The binder covers a helical patch on a YjgF-like protein from leotiomyceta, together with the loops that border it. The surface mixes exposed hydrophobic side chains with glutamines and charged residues. The binder is a nanobody, and both chains are numbered sequentially, without an antibody numbering scheme.

Target: MKKYHSTTSPFEQRIGYYRAVRHGQQIFVSGTTAVDPTSPPSAPKILFPGDARQQAQVALTECIKAVQALGGKGAESIVRVRMFVARNDICGDVGEGFRQVLGKQNGEEFGAAATMIVVHDGFIDRDMLVEIEVDAIV

Starting nanobody: QVQLQESGGGLVQAGGSLRLSCAASGTISSIYTVGWYRQAPGKERELVAGIYFYGKTDYADSVKSRFTISRDNAKNTVYLQMNSLKPEDTAVYYCAAELIRYLGRLYWGQGTQVTVSS

Computed backbone of the complex, before any changes:
Amino acid sequence: MKKYHSTTSPFEQRIGYYRAVRHGQQIFVSGTTAVDPTSPPSAPKILFPGDARQQAQVALTECIKAVQALGGKGAESIVRVRMFVARNDICGDVGEGFRQVLGKQNGEEFGAAATMIVVHDGFIDRDMLVEIEVDAIV
Amino acid sequence: QVQLQESGGGLVQAGGSLRLSCAASGTISSIYTVGWYRQAPGKERELVAGIYFYGKTDYADSVKSRFTISRDNAKNTVYLQMNSLKPEDTAVYYCAAELIRYLGRLYWGQGTQVTVSS
């Protein structure tokens, strides 16, 4: 049985997808960007324009909330992270945002398998610098 | 472990002002929210004001327009500017932080006393 989680994000309604889907013990979170979830679908607002580190933190926050909404603990349940980045020169900033949220810290066994890749031509809004999807196991 | 240090409490006359500070240290993890809470004698601890890392703020109705929460990212410090203080604002004020990594958990400071005399 699939369970679904929706938010008020404008693109979920416009395109017709769920923020996250759970099947059994696996949670799959849709590609998530730094869209302010209170933005109307007709005028979506991108948080932190020009700041890939903080956009990554917004996206990861929404992914963690979605994991929690479907019964995961949160960051501790995440096993896979894919980070799609708009340009090569901001990969370091995205990586720092990831480190400050999900990165392994001194002496700690904590983390997820991660991919970071630069995408050609960016995303659906030119202010979007990063898109993140995560998988979790409960 | 994140550590929070409050300062700026004290005794002030009604109508006066105080600025509380909450300095965070001891972690590289990103903060999701910082909130100021207060607990008056015989009452439950209540949220006074909060600030999200993306700048959104929330206020209790009893302090709206009189209190302002703000953040200095360079100093990793959150402030509560309290104006037009009333005797009913007398309480221990606590800073609390929530980390993105551990959403739903609050880390607390030690508290600072604010006393407003009539």
């Amino acid at each position: 049985m699939k369970k679904y989680h929706s938010t008020t994000s404008p693109f979920e309604q416009r395109i017709g997808y769920y923020r996250a889907v759970r099947h059994g013990q696996q949670i799959f979170v849709s590609g998530t960007t730094a869209v302010d979830p209170t933005s109307p679908p007709s005028a979506p607002k991108i948080l932190f324009p020009g700041d890939a580190r903080q956009q990554a933190q917004v996206a990861l926050t929404e992914c963690i909330k979605a994991v929690q909404a479907l019964g995961g603990k949160g960051a501790e349940s995440i096993v896979r992270v894919r980070m799609f980045v708009a340009r090569n020169d901001i990969c370091g900033d995205v990586g720092e945002g990831f480190r400050q949220v999900l990165g392994k810290q001194n002496g700690e066994e904590f983390g997820a398998a991660a991919t970071m890749i630069v995408v050609h031509d960016g995303f659906i809004d030119r202010d979007m610098l990063v898109e993140i999807e995560v998988d979790a196991i409960v | 472990q994140v550590q929070l240090q409050e300062s700026g409490g004290g005794l002030v006359q009604a109508g006066g002002s105080l600025r509380l500070s909450c300095a965070a240290s001891g972690t590289i993890s990103s903060i999701y929210t910082v909130g100021w809470y207060r607990q008056a004698p015989g009452k439950e601890r209540e949220l006074v004001a909060g600030i999200y890392f993306y700048g959104k703020t929330d206020y209790a109705d009893s302090v709206k327009s009189r209190f302002t929460i703000s953040r200095d990212n360079a100093k990793n410090t959150v402030y509560l500017q309290m104006n037009s203080l009333k005797p009913e604002d007398t309480a221990v004020y606590y800073c609390a932080a929530e980390l993105i990594r551990y959403l739903g958990r609050l880390y607390w400071g030690q508290g600072t006393q604010v006393t407003v005399s009539s």

All structures and changes in binding described here are predicted, not measured. Substitutions always refer to the binder, and each mutant is built on the running best, initially the starting nanobody.

## Mutant 1

As long as Y54P+L103N is included, the binder is predicted to fall far short of the running best. In CDR2, Tyr54 lies against the target's Leu47 and Phe48, whereas proline reaches Phe48 and Val58. In CDR3, Asn103 still hydrogen-bonds to target Gln68 but gives up leucine's contact with Ile64. Both substitutions remove hydrophobic surface, a plausible cost, and CDR1 also loses hydrogen bonds.

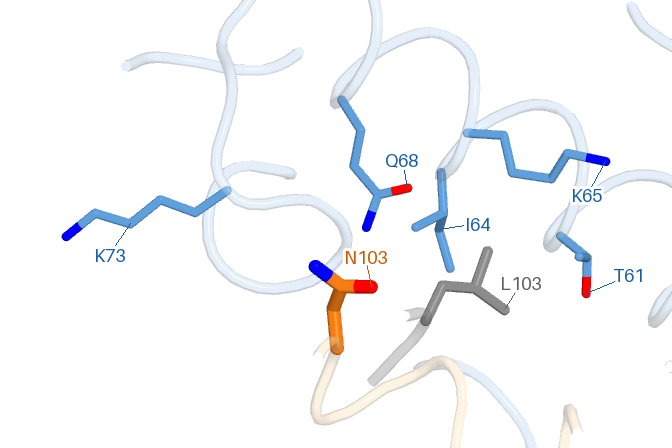
L103N near target Ile64 and Gln68, with the old side chain gray, the new one orange and target residues blue. The close-ups each come from a single predicted structure, whose polar contacts are dashed; only those that persist from model to model count as bonds in the text.

## Mutant 2

Scoring of I28H+R101T+Y102N places its predicted binding far below the running best. No reliable bound structure emerges. Arg101 in CDR3 had formed a salt bridge with target Glu108 and hydrogen bonds to the backbone of Val101 and Gly103, which short, neutral threonine is unlikely to reproduce. The contacts of Ile28 with target Gln105 and Tyr102 with target Glu76 are also at stake.

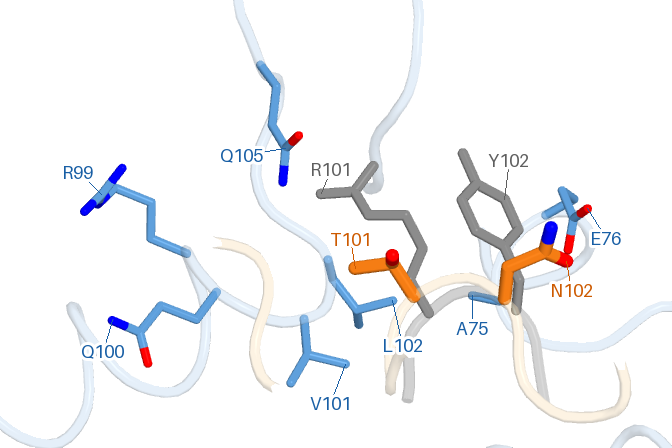
R101T and Y102N, laid onto the earlier design's pose, near target Glu76 and Val101.

## Mutant 3

Taken together, I28H+S30A appears to favor binding in the model, and this CDR1 mutant becomes the running best. His28 only grazes the target's Arg99, Gln100 and Gln105. Ala30 gives up serine's side-chain hydrogen bonds to target Gln57 and Gln100, but rests against Gln100 and keeps the bond between their backbones. The hydroxyl thus seems dispensable, although the contacts do not explain the gain.

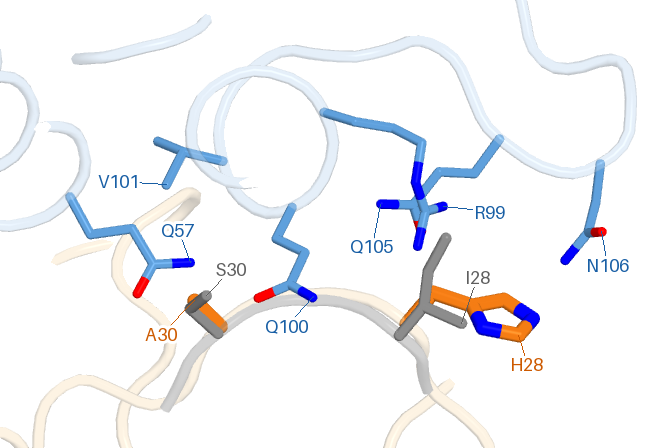
S30A and I28H near target Gln57, Arg99, Gln100 and Gln105.

## Mutant 4

With H28Q+R101L+L103I in place, predicted binding falls sharply. Gln28 gains a hydrogen bond to target Arg99, and Ile103 contacts target Lys65 instead of Ile64. Leu101 still touches the target's Phe110 and makes a backbone bond to Ala75, but the salt bridge and arginine's hydrogen bonds are gone. Hydrophobic contact probably cannot replace that polar network.

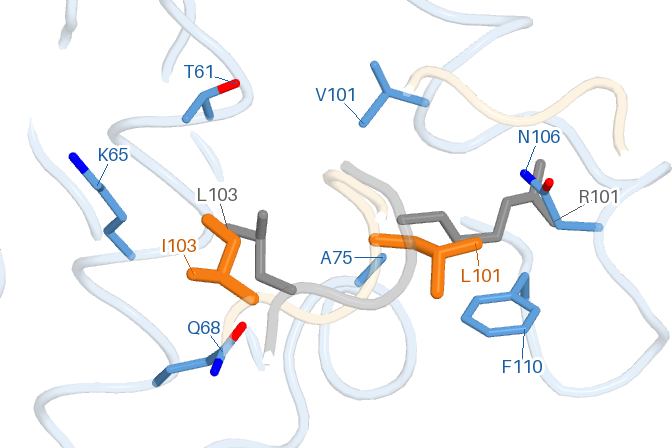
R101L and L103I near target Lys65, Gln68, Ala75 and Phe110.

## Mutant 5

The A30Y+Y54W+Y102F variant, set against the running best, is predicted to be a much weaker binder. The model finds no convincing placement for it. Tyrosine may crowd position 30, where the binder's backbone meets that of target Gln100. However, the mutant also enlarges the ring beside target Leu47 and Phe48 and removes a hydroxyl from the ring on Glu76, so the cause remains open.

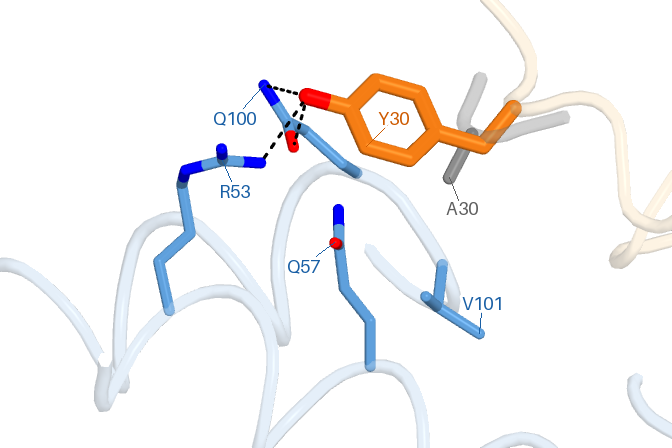
A30Y near target Gln57 and Gln100.

## Mutant 6

For A30T+Y54L, the likely outcome is far looser binding than the running best. Thr30 keeps the backbone bond to target Gln100 and adds a hydrogen bond to Gln57, while Leu54 still reaches target Leu47 and Phe48. The damage may be indirect: despite new bonds from CDR1, binder Phe53 loses target Phe48, Ser29 loses its bond to target Gln105, and Arg101 loses its bond to target Val101.

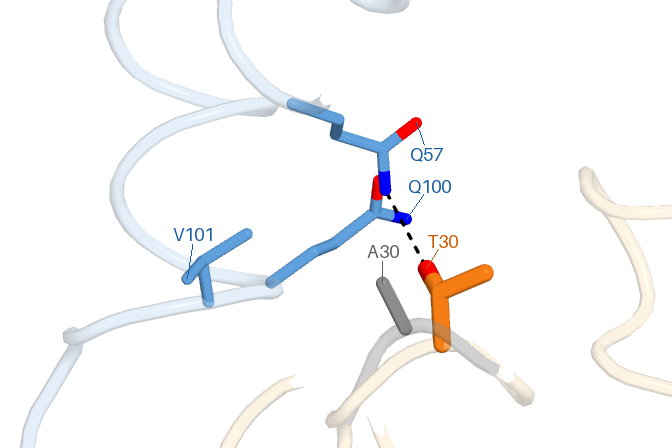
A30T near target Gln57, Gln100 and Val101.

## Mutant 7

As long as it carries A30T+R101F, the binder is expected to underperform the running best by a wide margin. Its position on the target is uncertain. Phenylalanine could in principle lie against target Phe110, but offers no charge for Glu108 and no side-chain hydrogen bond donor. Threonine also adds a branch beside target Gln100, so either substitution may contribute.

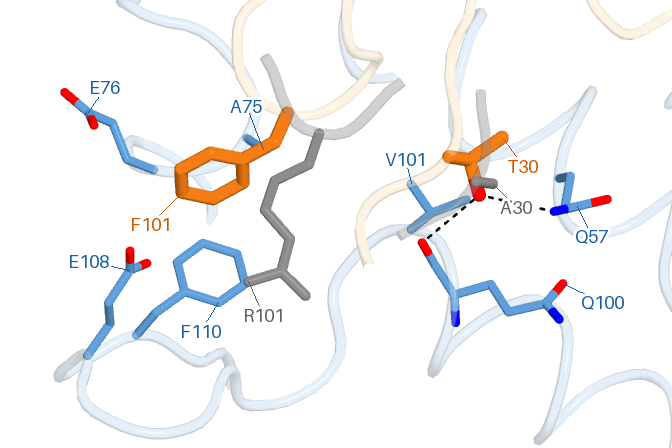
R101F and A30T near target Gln100, Glu108 and Phe110.

## Mutant 8

Computed binding for H28I+R101P+L103T lies far below the running best. No dependable complex is obtained. Ile28 merely restores the starting residue, which directs suspicion to CDR3. There, proline removes arginine's polar contacts and constrains the loop, while threonine offers less hydrophobic surface than leucine to target Ile64.

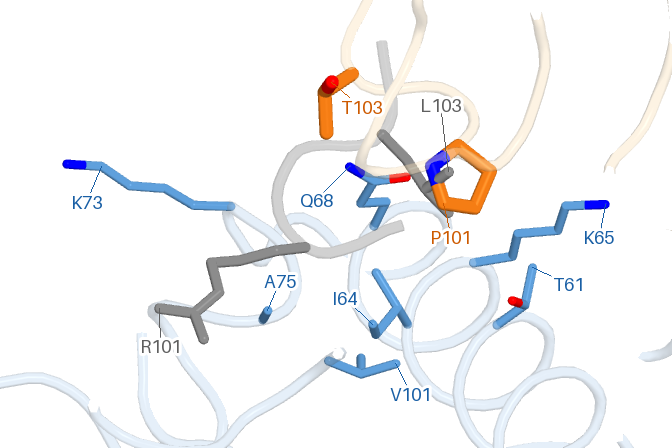
R101P and L103T, laid onto the earlier design's pose, near target Ile64, Gln68 and Val101.

## Mutant 9

Taken as a set, H28Q+S29Q+L103I appears to favor predicted binding, and it is carried forward as the running best. Gln28 hydrogen-bonds to target Arg99, where histidine made only glancing contact. Gln29 gives up serine's bond to target Gln105 and just brushes the surface. Ile103 contacts both Ile64 and Lys65 on the target helix and keeps its backbone bond to Gln68, although binder Tyr32 loses its bond to Lys65.

Mutant 4 shares H28Q and L103I, which suggests that R101L is its liability. The comparison is imperfect because position 29 differs too.

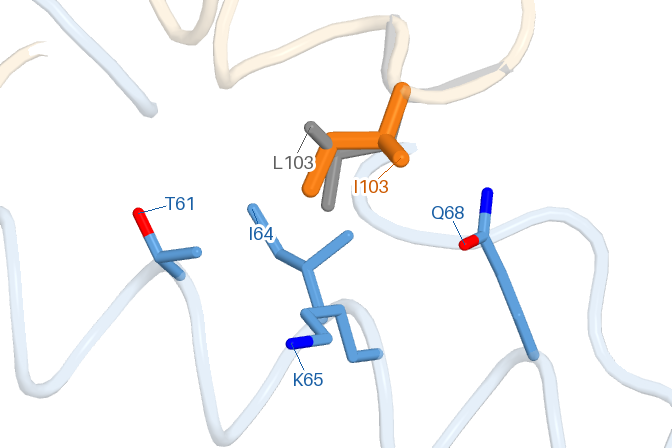
L103I near target Ile64, Lys65 and Gln68.

## Mutant 10

With Q29E+F53L+Y102F in place, modelled binding drops steeply. Glu29 brings a negative charge close to target Glu108, where repulsion is likely. Leu53 keeps target Gln57 and Val58 but loses Phe48, as does the neighboring Tyr54. Phe102 no longer holds steadily against target Glu76. Each substitution offers a plausible cost, and a new hydrogen bond from Tyr54 to target Glu62 does not compensate.

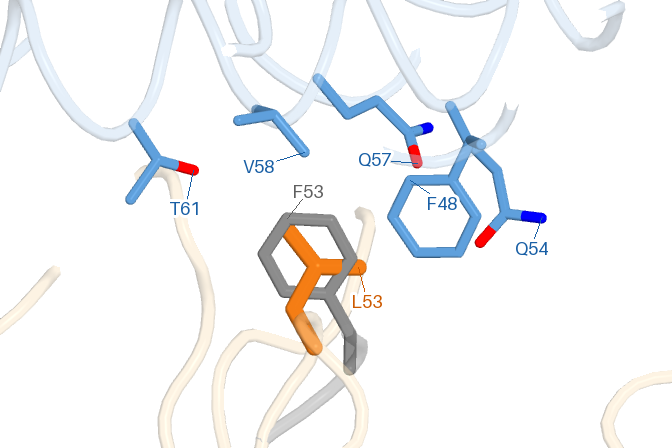
F53L near target Phe48, Gln57 and Val58.

## Mutant 11

The F53L+I100V+R101V variant is predicted to bind much more weakly than the running best. The model cannot settle on a binding mode. All three side chains shrink: Phe53 had touched target Phe48, Ile100 had rested on target Thr61 and Val101, and Arg101 had reached target Glu108. Reduced packing and the missing charge may both matter.

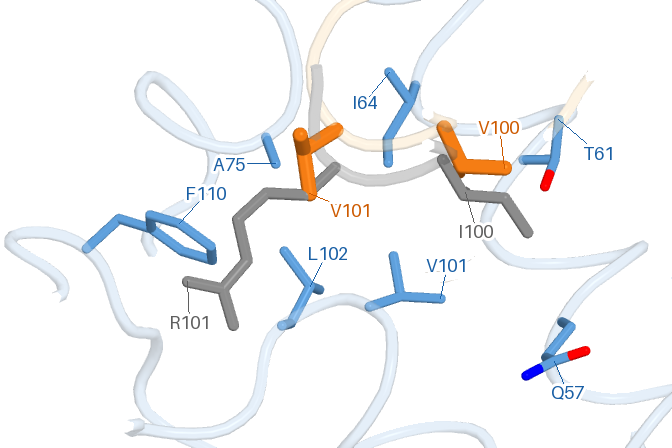
R101V and I100V near target Thr61, Val101 and Phe110.

## Mutant 12

F53M+I103V likely gives looser binding than the running best, a clear but not drastic loss. Met53 retains target Phe48 and Val58 but loses Gln57. Val103 keeps all of isoleucine's partners with one carbon fewer, and Tyr32 regains its bond to target Lys65. Hydrophobic character is conserved, so the loss may reflect a less snug fit of flexible methionine or smaller valine.

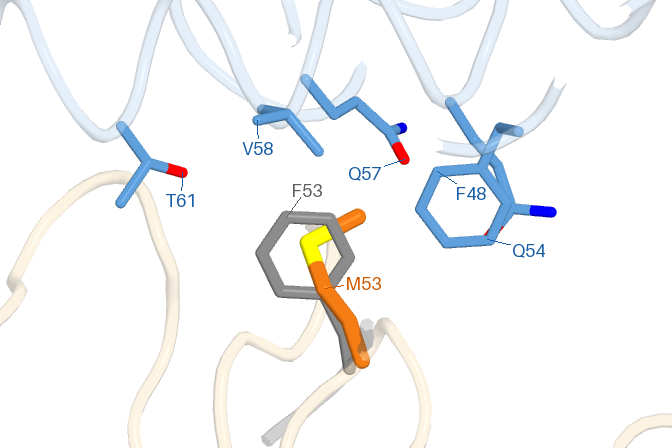
F53M near target Phe48, Gln57 and Val58.

## Mutant 13

As long as A30R+F53I+R101N is present, the binder is predicted to trail the running best badly. No trustworthy pose results. Arginine adds bulk at the close approach to target Gln100, isoleucine removes a ring from beside target Phe48, and asparagine, though polar, lacks the reach and charge to pair with target Glu108. Their effects cannot be separated.

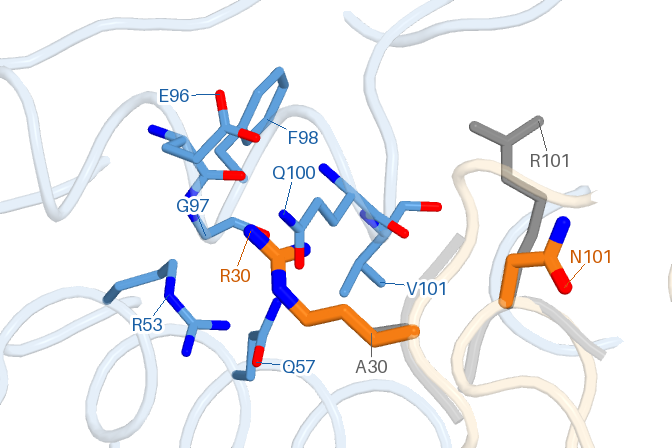
A30R and R101N, laid onto the earlier design's pose, near target Gln57, Gln100 and Val101.

## Mutant 14

Predicted binding for Y32L+Y54W+I100F ranks far below the running best. Leu32 scarcely reaches target Thr61, on which tyrosine rested. Trp54 keeps target Phe48 but loses Leu47, and Phe100 retains isoleucine's partners, target Thr61 and Val101. The larger rings may shift the binder, since Gln28 and Ala30 lose their hydrogen bonds to the target and Phe53 loses Phe48.

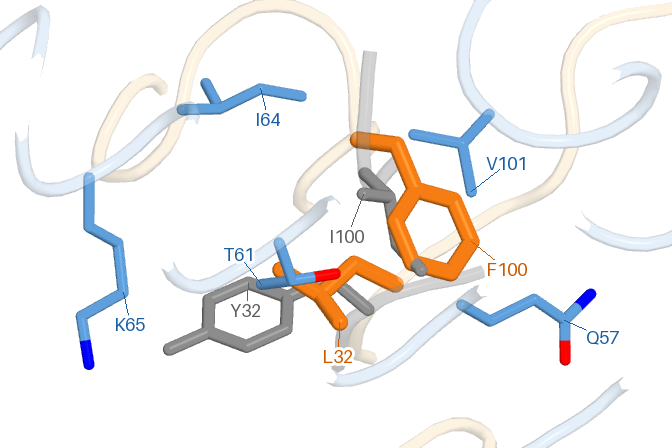
I100F and Y32L near target Thr61, Lys65 and Val101.

## Mutant 15

Taken together, I100T+R101Y appears to disfavor binding strongly in the model. Thr100 keeps target Thr61 and Val101 and adds a hydrogen bond to Gln57. Tyr101 lies against the target's Ala75, Glu76, Leu102 and Phe110, while binder Tyr102 loses Glu76. The salt bridge and arginine's hydrogen bonds disappear, and broader packing again seems a poor exchange for them.

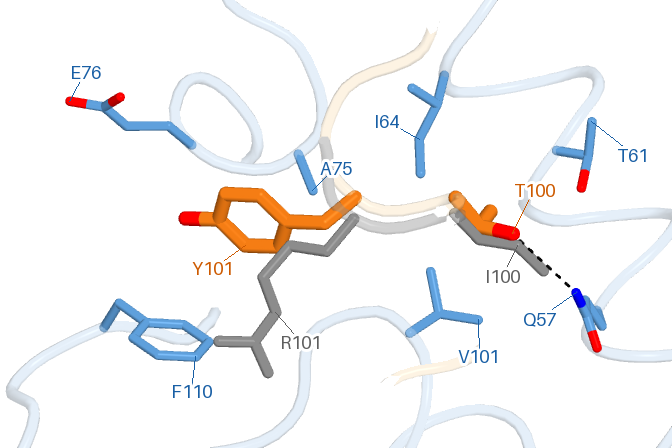
R101Y and I100T near target Thr61, Ala75, Glu76 and Phe110.

## The resulting design

The overall best is mutant 9, which differs from the start by I28Q+S29Q+S30A+L103I. It is predicted to bind far better than the starting nanobody, with a confidently modelled interface.

Final nanobody: QVQLQESGGGLVQAGGSLRLSCAASGTQQAIYTVGWYRQAPGKERELVAGIYFYGKTDYADSVKSRFTISRDNAKNTVYLQMNSLKPEDTAVYYCAAELIRYIGRLYWGQGTQVTVSS

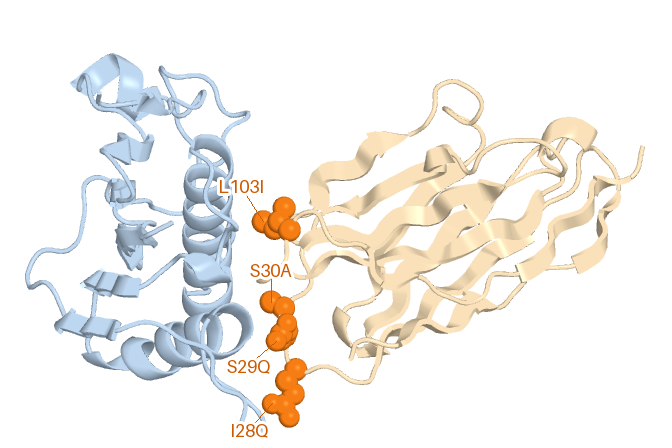
The final complex, with the target pale blue, the binder pale orange and side chains that differ from the start as orange spheres.

Every mutant combines substitutions, so preferences at single positions are inferences. In CDR3, the predictions favor arginine at 101, long and charged enough to bond with target Glu108 and the backbone of Val101 and Gly103 while touching Phe110. Every mutant that replaces it fares much worse. Around it they favor Ile100 on target Thr61 and Val101, Tyr102 on target Glu76, and Ile103 on target Ile64 and Lys65.

In CDR2, they favor the aromatic pair Phe53 and Tyr54 around target Phe48. In CDR1, they favor Gln28 as a hydrogen-bonding partner for target Arg99, small Ala30 at the backbone contact with target Gln100, and Tyr32 on target Thr61.

The predictions argue against negative charge at binder position 29, bulk at 30, larger rings at 54 or 100, and smaller hydrophobic side chains at 53 or 103. They also argue against trading these established contacts for an extra hydrogen bond elsewhere.